A leucine on one of the target's strands was the landmark of this site: neighbouring CDR2 residues of the starting nanobody hydrogen-bonded with its backbone and packed against it. The target was a GntR family transcriptional regulator from Actinomycetes. All structures and binding outcomes here were computed, and none was measured.

Target sequence: MTPAPGGPPERTDERQPVGEYGRLPKHETLRRRLRREIGHREPHSLLPTERELAVRYQVSRSTVRQALDALAEAGAVYRVHGAGTFVAAPTISKSHLLTSFTEDMQARGLQAGTRILAFDETEAGRRTAEDLGTEPTEKVTRLVRLRTADARPMCLETAHLRSARVPGLLARDDLDGSLYRILEREYGLHLVRAEQAWTAVTLDERSAALLGVPSGSAAFHVRRVGMDERDRPQEATTSLYRADRYDVRLTVRRTYPRDRSGPPRRPHV

Starting nanobody: QLQLVESGGGLVQAGGSMRLSCAASRNVDLFPAGWHRQAPGKQRELVAKINEFSTYYADSVKGRFTISRDNTKNTVYLQMNSLKVEDTAVYYCAARDTDGSGRYWGQGTQVTVSS

Here is the predicted structure of the unmutated complex.
Amino acid sequence: MTPAPGGPPERTDERQPVGEYGRLPKHETLRRRLRREIGHREPHSLLPTERELAVRYQVSRSTVRQALDALAEAGAVYRVHGAGTFVAAPTISKSHLLTSFTEDMQARGLQAGTRILAFDETEAGRRTAEDLGTEPTEKVTRLVRLRTADARPMCLETAHLRSARVPGLLARDDLDGSLYRILEREYGLHLVRAEQAWTAVTLDERSAALLGVPSGSAAFHVRRVGMDERDRPQEATTSLYRADRYDVRLTVRRTYPRDRSGPPRRPHV
Amino acid sequence: QLQLVESGGGLVQAGGSMRLSCAASRNVDLFPAGWHRQAPGKQRELVAKINEFSTYYADSVKGRFTISRDNTKNTVYLQMNSLKVEDTAVYYCAARDTDGSGRYWGQGTQVTVSS
Repeated sequence: MTPAPGGPPERTDERQPVGEYGRLPKHETLRRRLRREIGHREPHSLLPTERELAVRYQVSRSTVRQALDALAEAGAVYRVHGAGTFVAAPTISKSHLLTSFTEDMQARGLQAGTRILAFDETEAGRRTAEDLGTEPTEKVTRLVRLRTADARPMCLETAHLRSARVPGLLARDDLDGSLYRILEREYGLHLVRAEQAWTAVTLDERSAALLGVPSGSAAFHVRRVGMDERDRPQEATTSLYRADRYDVRLTVRRTYPRDRSGPPRRPHV
Repeated sequence: QLQLVESGGGLVQAGGSMRLSCAASRNVDLFPAGWHRQAPGKQRELVAKINEFSTYYADSVKGRFTISRDNTKNTVYLQMNSLKVEDTAVYYCAARDTDGSGRYWGQGTQVTVSS
């Protein structure tokens, strides 16, 4: 069944401004076509040049550039000067909802703060060893922080790192801010992916007192395992967020099967 | 604005004991707080630090030194027992302001352990 062209309520009204409301500009049409083609390509693969795309789709190079600029802003491609335009790795949007505590507070117009409660070495124990893929008796460096917004407690966070991976961290004579900056700069530890599990809990007396809420108050318990470039677990974190002042927002998307005429494609992290 | 004032240093014979004090100029949380030392010709080193629920000691002082805090007096202490000639140094108190204004140091106090 083909839609009839030119019906009065359906068709583009000729008396309306051309190109503003009833049809797509050439660069938006191209953007949509390229977005579909990118879905069939391997991450980090090289796209044809702007000139090649202009010839293929019979459009100007400026139209191609506009389409590619829009895709780059959406995170679907990236440019490397002198080398071309590449397919970006597909990502699940959950990371937008799992921004840093500081970023979350800034988005809400609040000032983030931190009170360090403990920074020492202990044995991993069963749970942390499972998360880090090691033995319960392995030594781990433990950092316990009370995270605040406008000086009010929001989150009690406990992070564990394998002590063998961070020799000398505890003996440093200062910490100059972010633990993660030290890990990257001093130890070459780059966390590129994390897995998280969220559950609802009630707070025990100690945790509730630290968070400034009554015992038994609701909280989100968040378990996070951070992975390096080789997908090895490097950081295990457990956090308690007071539920009366923190919410979780997710954008979720439906995945549809792909046509098998191109190379196979697998979901990624 | 935060000032840290050390006291308690001096001369002591090996095997003896001494307590250093570090008083803050205002009533604030001083976690983390710690003691560092610098011996002649050496780099400053962390000796001990205290957080709200944990302590850390350098290996060279474990079992001999104890860090503690009196919140009512805004004071951090270093109890030094079984002192050795190697403990001779200028001892500095350090603390961080938890609202991000940076790290604060005291002026230092000399500890001299004679044999």

Numbering runs sequentially along each chain, without an antibody scheme. Of the residues named below, those numbered up to 103 are the nanobody's, and those from 113 upward are the target's.

Round 1 tried p.Ser54Tyr/p.Arg96His/p.Thr98Trp. In CDR2, Ser54 lay against target Ala118 and Asp120 and hydrogen-bonded to the Phe119 backbone. In CDR3, Arg96 grazed Asp176 and Thr98 had no lasting contact. Against the starting sequence, then the working design, the predicted advantage went to the working design. The variant could not be placed reliably. Tyrosine may have been too large for serine's spot, though any of the three changes could have been responsible.

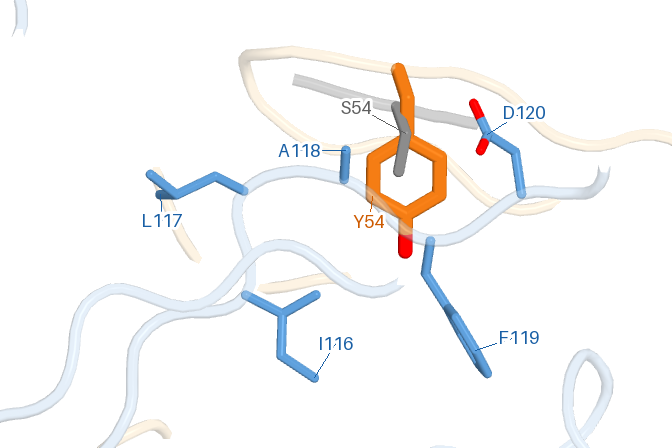
The p.Ser54Tyr change, with the old side chain in gray, the new one in orange and target residues Ile116 to Asp120 in blue. Dashes in these pictures mark polar contacts in a single prediction; the text counts only contacts that most of the models share.

Round 2 tried p.Phe53Ile/p.Ser54Lys/p.Arg96Phe. Besides the same serine and arginine, this replaced CDR2's Phe53, which paired backbones with target Leu117 and rested against Leu117 and Leu210. Think of it as a predicted downgrade to binding. No dependable binding mode emerged. Losing the ring's hydrophobic contacts or serine's hydrogen bond might explain that, but the effects were not separated.

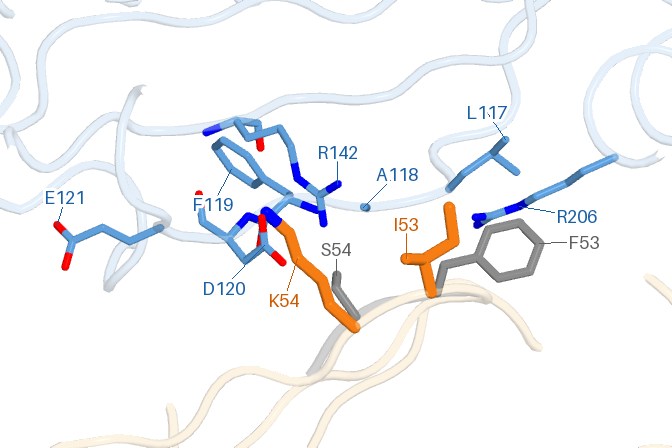
The p.Phe53Ile/p.Ser54Lys changes laid onto the earlier pose, near target Leu117 to Glu121, Arg142 and Arg206.

Round 3 tried p.Asn51Leu/p.Arg96Trp/p.Thr98Val. Asn51 in CDR2 touched target Ala118, while Arg96 only brushed Asp176 and Thr98 had no steady partner. Predicted binding improved, and this became the working design. The pose shifted: Leu51 met Ile116, Leu117 and Phe119, and Trp96 lay against Asp173 and hydrogen-bonded to its backbone. Framework His36 also gained a hydrogen bond to Asp173, while Val98 stayed unengaged. Leucine plausibly suited the hydrophobic strand, and tryptophan offered the loop a broad ring with a hydrogen-bond donor, but neither could be credited alone.

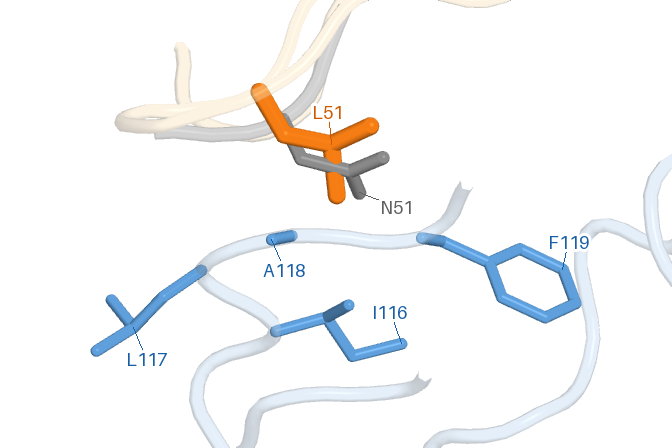
The p.Asn51Leu change beside target Ile116, Leu117, Ala118 and Phe119.

Round 4 tried p.Lys49Asp in CDR2. Lys49 hydrogen-bonded to the backbone of target Leu170 and Arg172 and formed a salt bridge with Asp173. The variant behaved in the model as a severely compromised binder, with no trustworthy placement. Aspartate probably could not replace a long hydrogen-bond donor, and its charge would tend to repel Asp173.

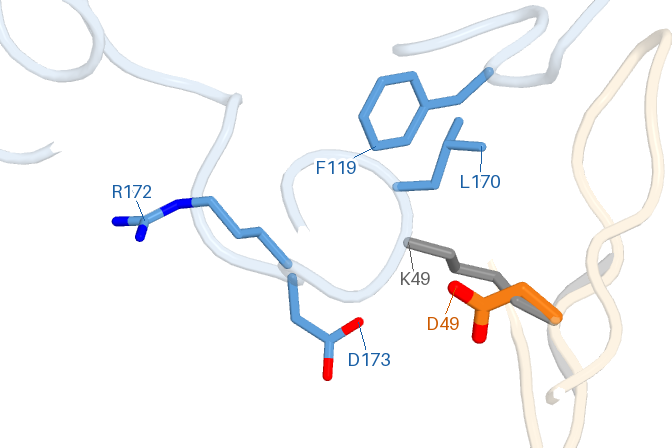
The p.Lys49Asp change laid onto the earlier pose, with target Phe119, Leu170, Arg172 and Asp173.

Round 5 tried p.Leu51Met/p.Tyr56Val/p.Trp96His. Leu51 contacted target Ile116, Leu117 and Phe119, CDR2's Tyr56 covered Leu170 and Ala171, and Trp96 held Asp173. Compared for predicted binding, the working design had a large advantage. The variant's position was too uncertain to read contacts from. Smaller side chains at 56 and 96 and a more flexible one at 51 may together have loosened the fit.

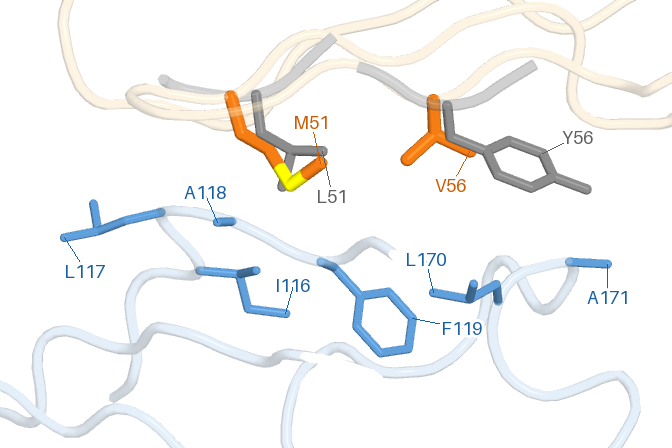
The p.Leu51Met/p.Tyr56Val changes with target Ile116 to Phe119, Leu170 and Ala171.

Round 6 tried p.Lys49Trp, replacing the lysine that reached target Leu170, Arg172 and Asp173. This amounted to a major downgrade in predicted binding, and the model found no convincing arrangement. Since both a small acid and a large aromatic fared badly, the position probably depended on lysine's slender reach and positively charged tip.

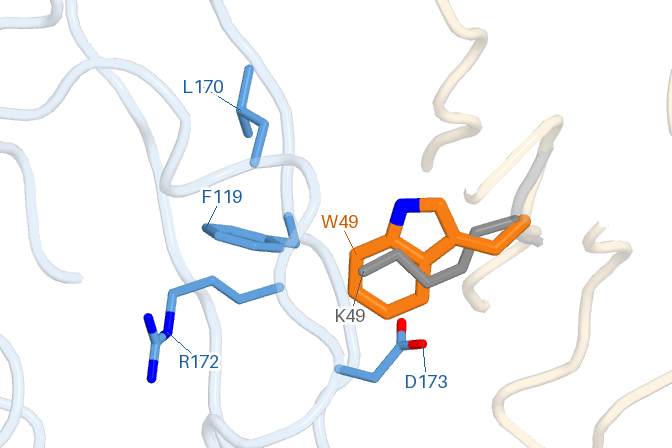
The p.Lys49Trp change superimposed on the earlier pose, near target Phe119, Leu170, Arg172 and Asp173.

Round 7 tried p.Leu30Phe/p.Glu52Val/p.Asp99Asn. Leu30 in CDR1 and Asp99 in CDR3 had no steady partners. Glu52 in CDR2 formed a salt bridge with target Arg115, along with packing and a backbone hydrogen bond to Leu117. Modelled binding improved, and all three changes were kept.

Phe30 settled against Arg115 and Leu117, and Val52 retained the Leu117 contacts without the salt bridge. Asn99 touched Gly113 and hydrogen-bonded to the Thr114 backbone. Elsewhere, Val98 reached Ile116 and Leu51 left Leu117. Wider coverage of the strand seemingly outweighed the lost charge pair, though each change's share was unknown.

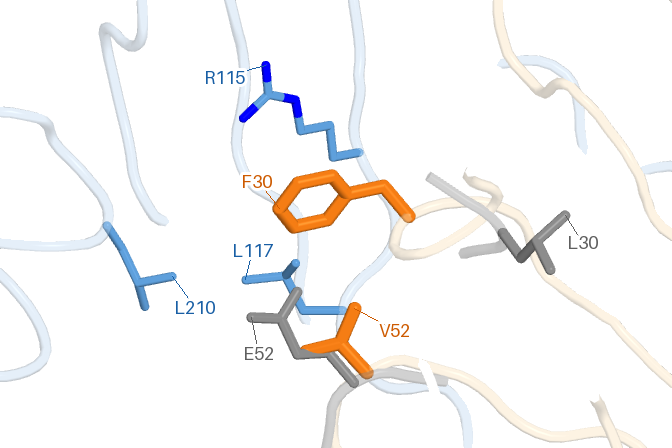
The p.Leu30Phe/p.Glu52Val changes with target Arg115, Leu117 and Leu210.

Round 8 tried p.Thr55Asp, at a CDR2 residue that only skimmed target Phe119 and Asp120. The variant was predicted to be a much poorer binder and could not be positioned with confidence. Such light contacts did not explain so large a loss. Repulsion from Asp120 or a disturbed CDR2 shape were possible causes.

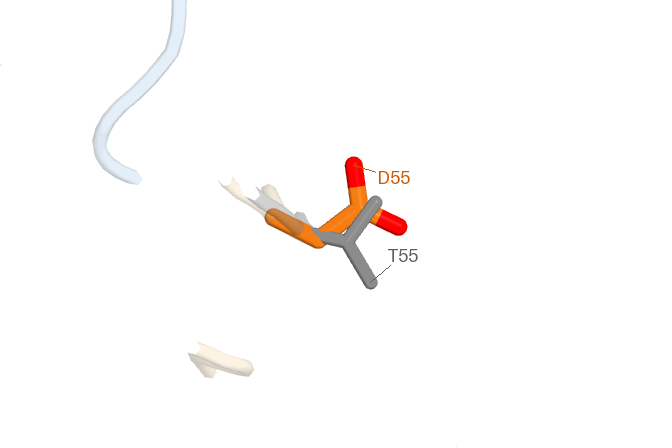
The p.Thr55Asp change laid onto the earlier pose, with no target residue close enough to draw.

Round 9 tried p.Tyr56Pro, where the tyrosine rested on the target's helical Leu170 and Ala171. The predicted advantage lay with the working design, by a wide margin. No reliable complex was obtained. Proline removed the aromatic ring and restricted the backbone, and either could have hurt. The earlier loss involving valine was also consistent with a need for the ring.

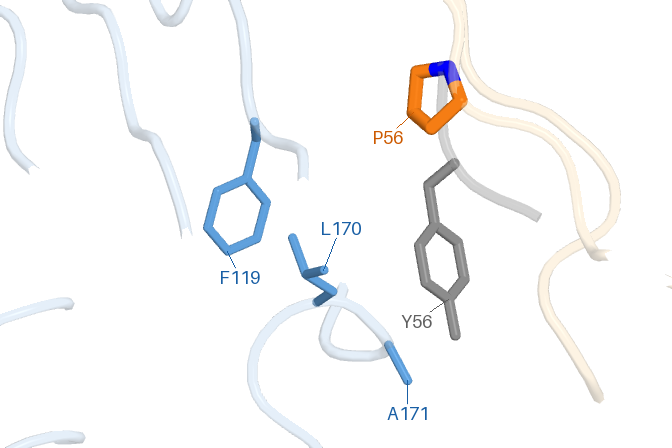
The p.Tyr56Pro change beside target Phe119, Leu170 and Ala171.

Round 10 tried p.Pro32Ile in CDR1, where the proline made no consistent contact. Think of this one as a predicted upgrade, which joined the working design. Ile32 only grazed target Ile116, hardly enough to explain the gain. Replacing proline may have let CDR1 settle more comfortably while adding a little hydrophobic surface.

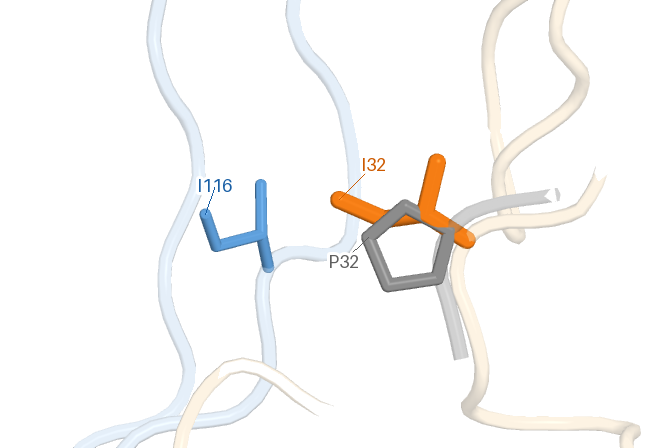
The p.Pro32Ile change next to target Ile116.

Round 11 tried p.Gly102Arg, at a CDR3 glycine with no regular partner on the target. Computed binding improved, and the change was carried forward. Arg102 made no steady contact either. In CDR1, however, Asp29 gained packing and a salt bridge with target Arg115, and Phe30 traded Leu117 for Thr114. Arg103 lost its hydrogen bond to the Asp173 backbone. The benefit was presumably indirect, perhaps through a small rearrangement of the nanobody's loops.

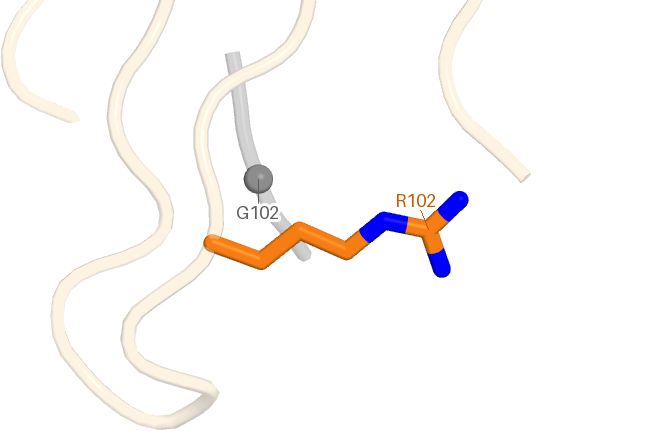
The p.Gly102Arg change, with no target residue near enough to be shown.

Round 12 tried p.Leu51Val/p.Tyr56His/p.Val98Phe. By then Leu51 touched target Ile116, Ala118 and Phe119, Tyr56 still covered Leu170 and Ala171, and Val98 sat against Thr114, Ile116 and Asp176. The variant behaved as a badly compromised binder in the prediction, and its placement was unresolved. Phenylalanine might have crowded position 98 while the smaller residues at 51 and 56 gave up packing, but none was tested alone.

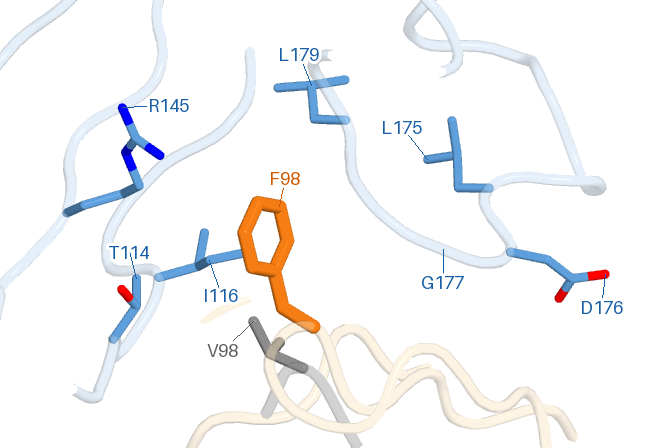
The p.Val98Phe change among target residues including Thr114, Ile116, Leu175 and Asp176.

Round 13 tried p.Trp96Arg, restoring the original CDR3 residue. Trp96 lay along target Asp173, Asp174 and Leu175 and hydrogen-bonded to the backbone of the latter two. The comparison gave a large predicted advantage to the working design. Arg96 hydrogen-bonded to the Asp173 and Leu175 backbone but lacked the ring's packing. CDR1 also lost packing of Asp29 against Arg115, Phe30 against Thr114 and Ile32 against Asp173. Even beside an acidic loop, tryptophan's broad surface apparently mattered more here than a positive charge.

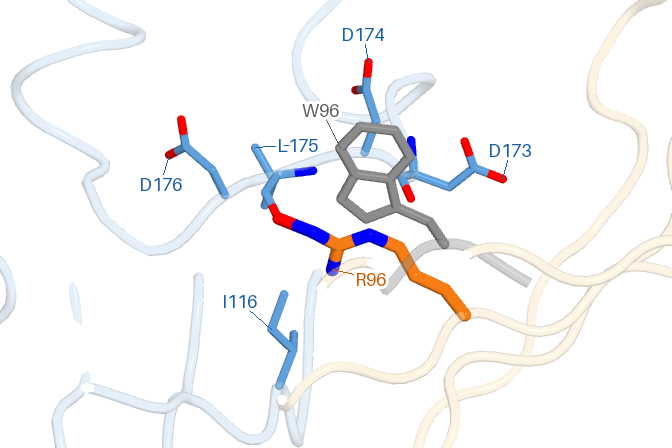
The p.Trp96Arg change with target Ile116 and Asp173 to Asp176.

Round 14 tried p.Phe53Leu in CDR2, where the ring spanned target Leu117 and Leu210. Predicted binding was impaired. Leu53 kept the backbone hydrogen bond and packing with Leu117, but touched Ala118 in place of Leu210. Phe30 and Leu51 picked up Leu117 and framework Leu46 met Ala171, whereas Asp29 let go of Arg115 and Phe30 of Thr114. Leucine was probably too short to reach Leu210, which would also fit the earlier loss involving isoleucine.

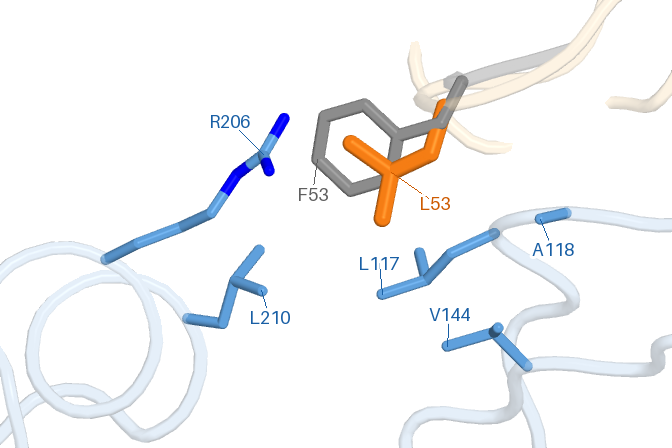
The p.Phe53Leu change with target Leu117, Ala118, Val144, Arg206 and Leu210.

Round 15 tried p.Arg103Leu, at a CDR3 arginine that formed a salt bridge with target Asp173. It counted as a steep downgrade in modelled binding. Leu103 found no stable partner, and although Leu46 gained Ala171, Asp29 again lost Arg115 and Phe30 lost Thr114. Removing the charge pair at Asp173 likely cost binding directly and may have unsettled CDR1 too.

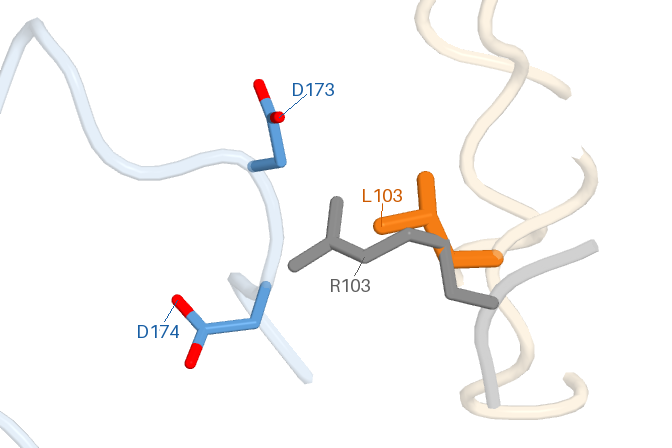
The p.Arg103Leu change near target Asp173 and Asp174.

The best design overall was the one from round 11, predicted to bind far better than the start, with a confidently modelled interface. It carried p.Leu30Phe/p.Pro32Ile/p.Asn51Leu/p.Glu52Val/p.Arg96Trp/p.Thr98Val/p.Asp99Asn/p.Gly102Arg.

Final nanobody: QLQLVESGGGLVQAGGSMRLSCAASRNVDFFIAGWHRQAPGKQRELVAKILVFSTYYADSVKGRFTISRDNTKNTVYLQMNSLKVEDTAVYYCAAWDVNGSRRYWGQGTQVTVSS

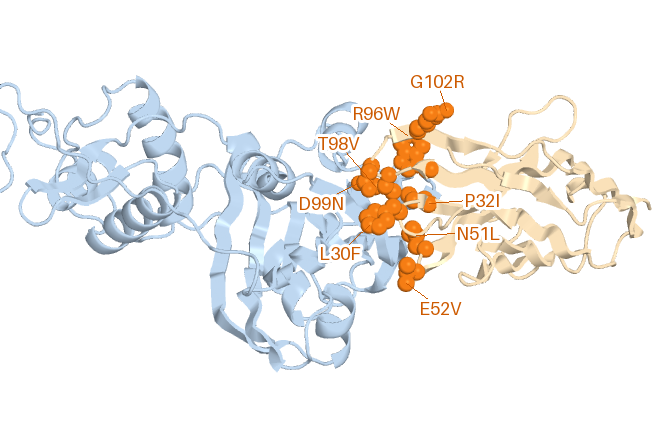
The whole final complex, with the target in pale blue, the nanobody in pale orange and side chains that differ from the start as orange spheres.

The predictions favored a binder that held both the target's Gly113 to Asp120 strand and its Asp173 loop. At the loop, they favored long, positive side chains at 49 and 103 and tryptophan at 96, supported by a hydrogen bond from His36. Along the strand, they favored backbone pairing through 52 and 53, with phenylalanine at 53 reaching Leu210, while tyrosine at 56 covered the nearby Leu170 and Ala171. Aliphatic residues at 51, 52 and 98, an aromatic at 30 and asparagine at 99 were favored as parts of combined changes. Ile32 and Arg102 each helped, possibly indirectly.

The predictions disfavored removing the positive charge at 49 or 103, replacing the rings at 53, 56 or 96, and putting aspartate at 55. Bulky residues at 54 and 98 also looked worth avoiding, although they were only tried alongside other changes.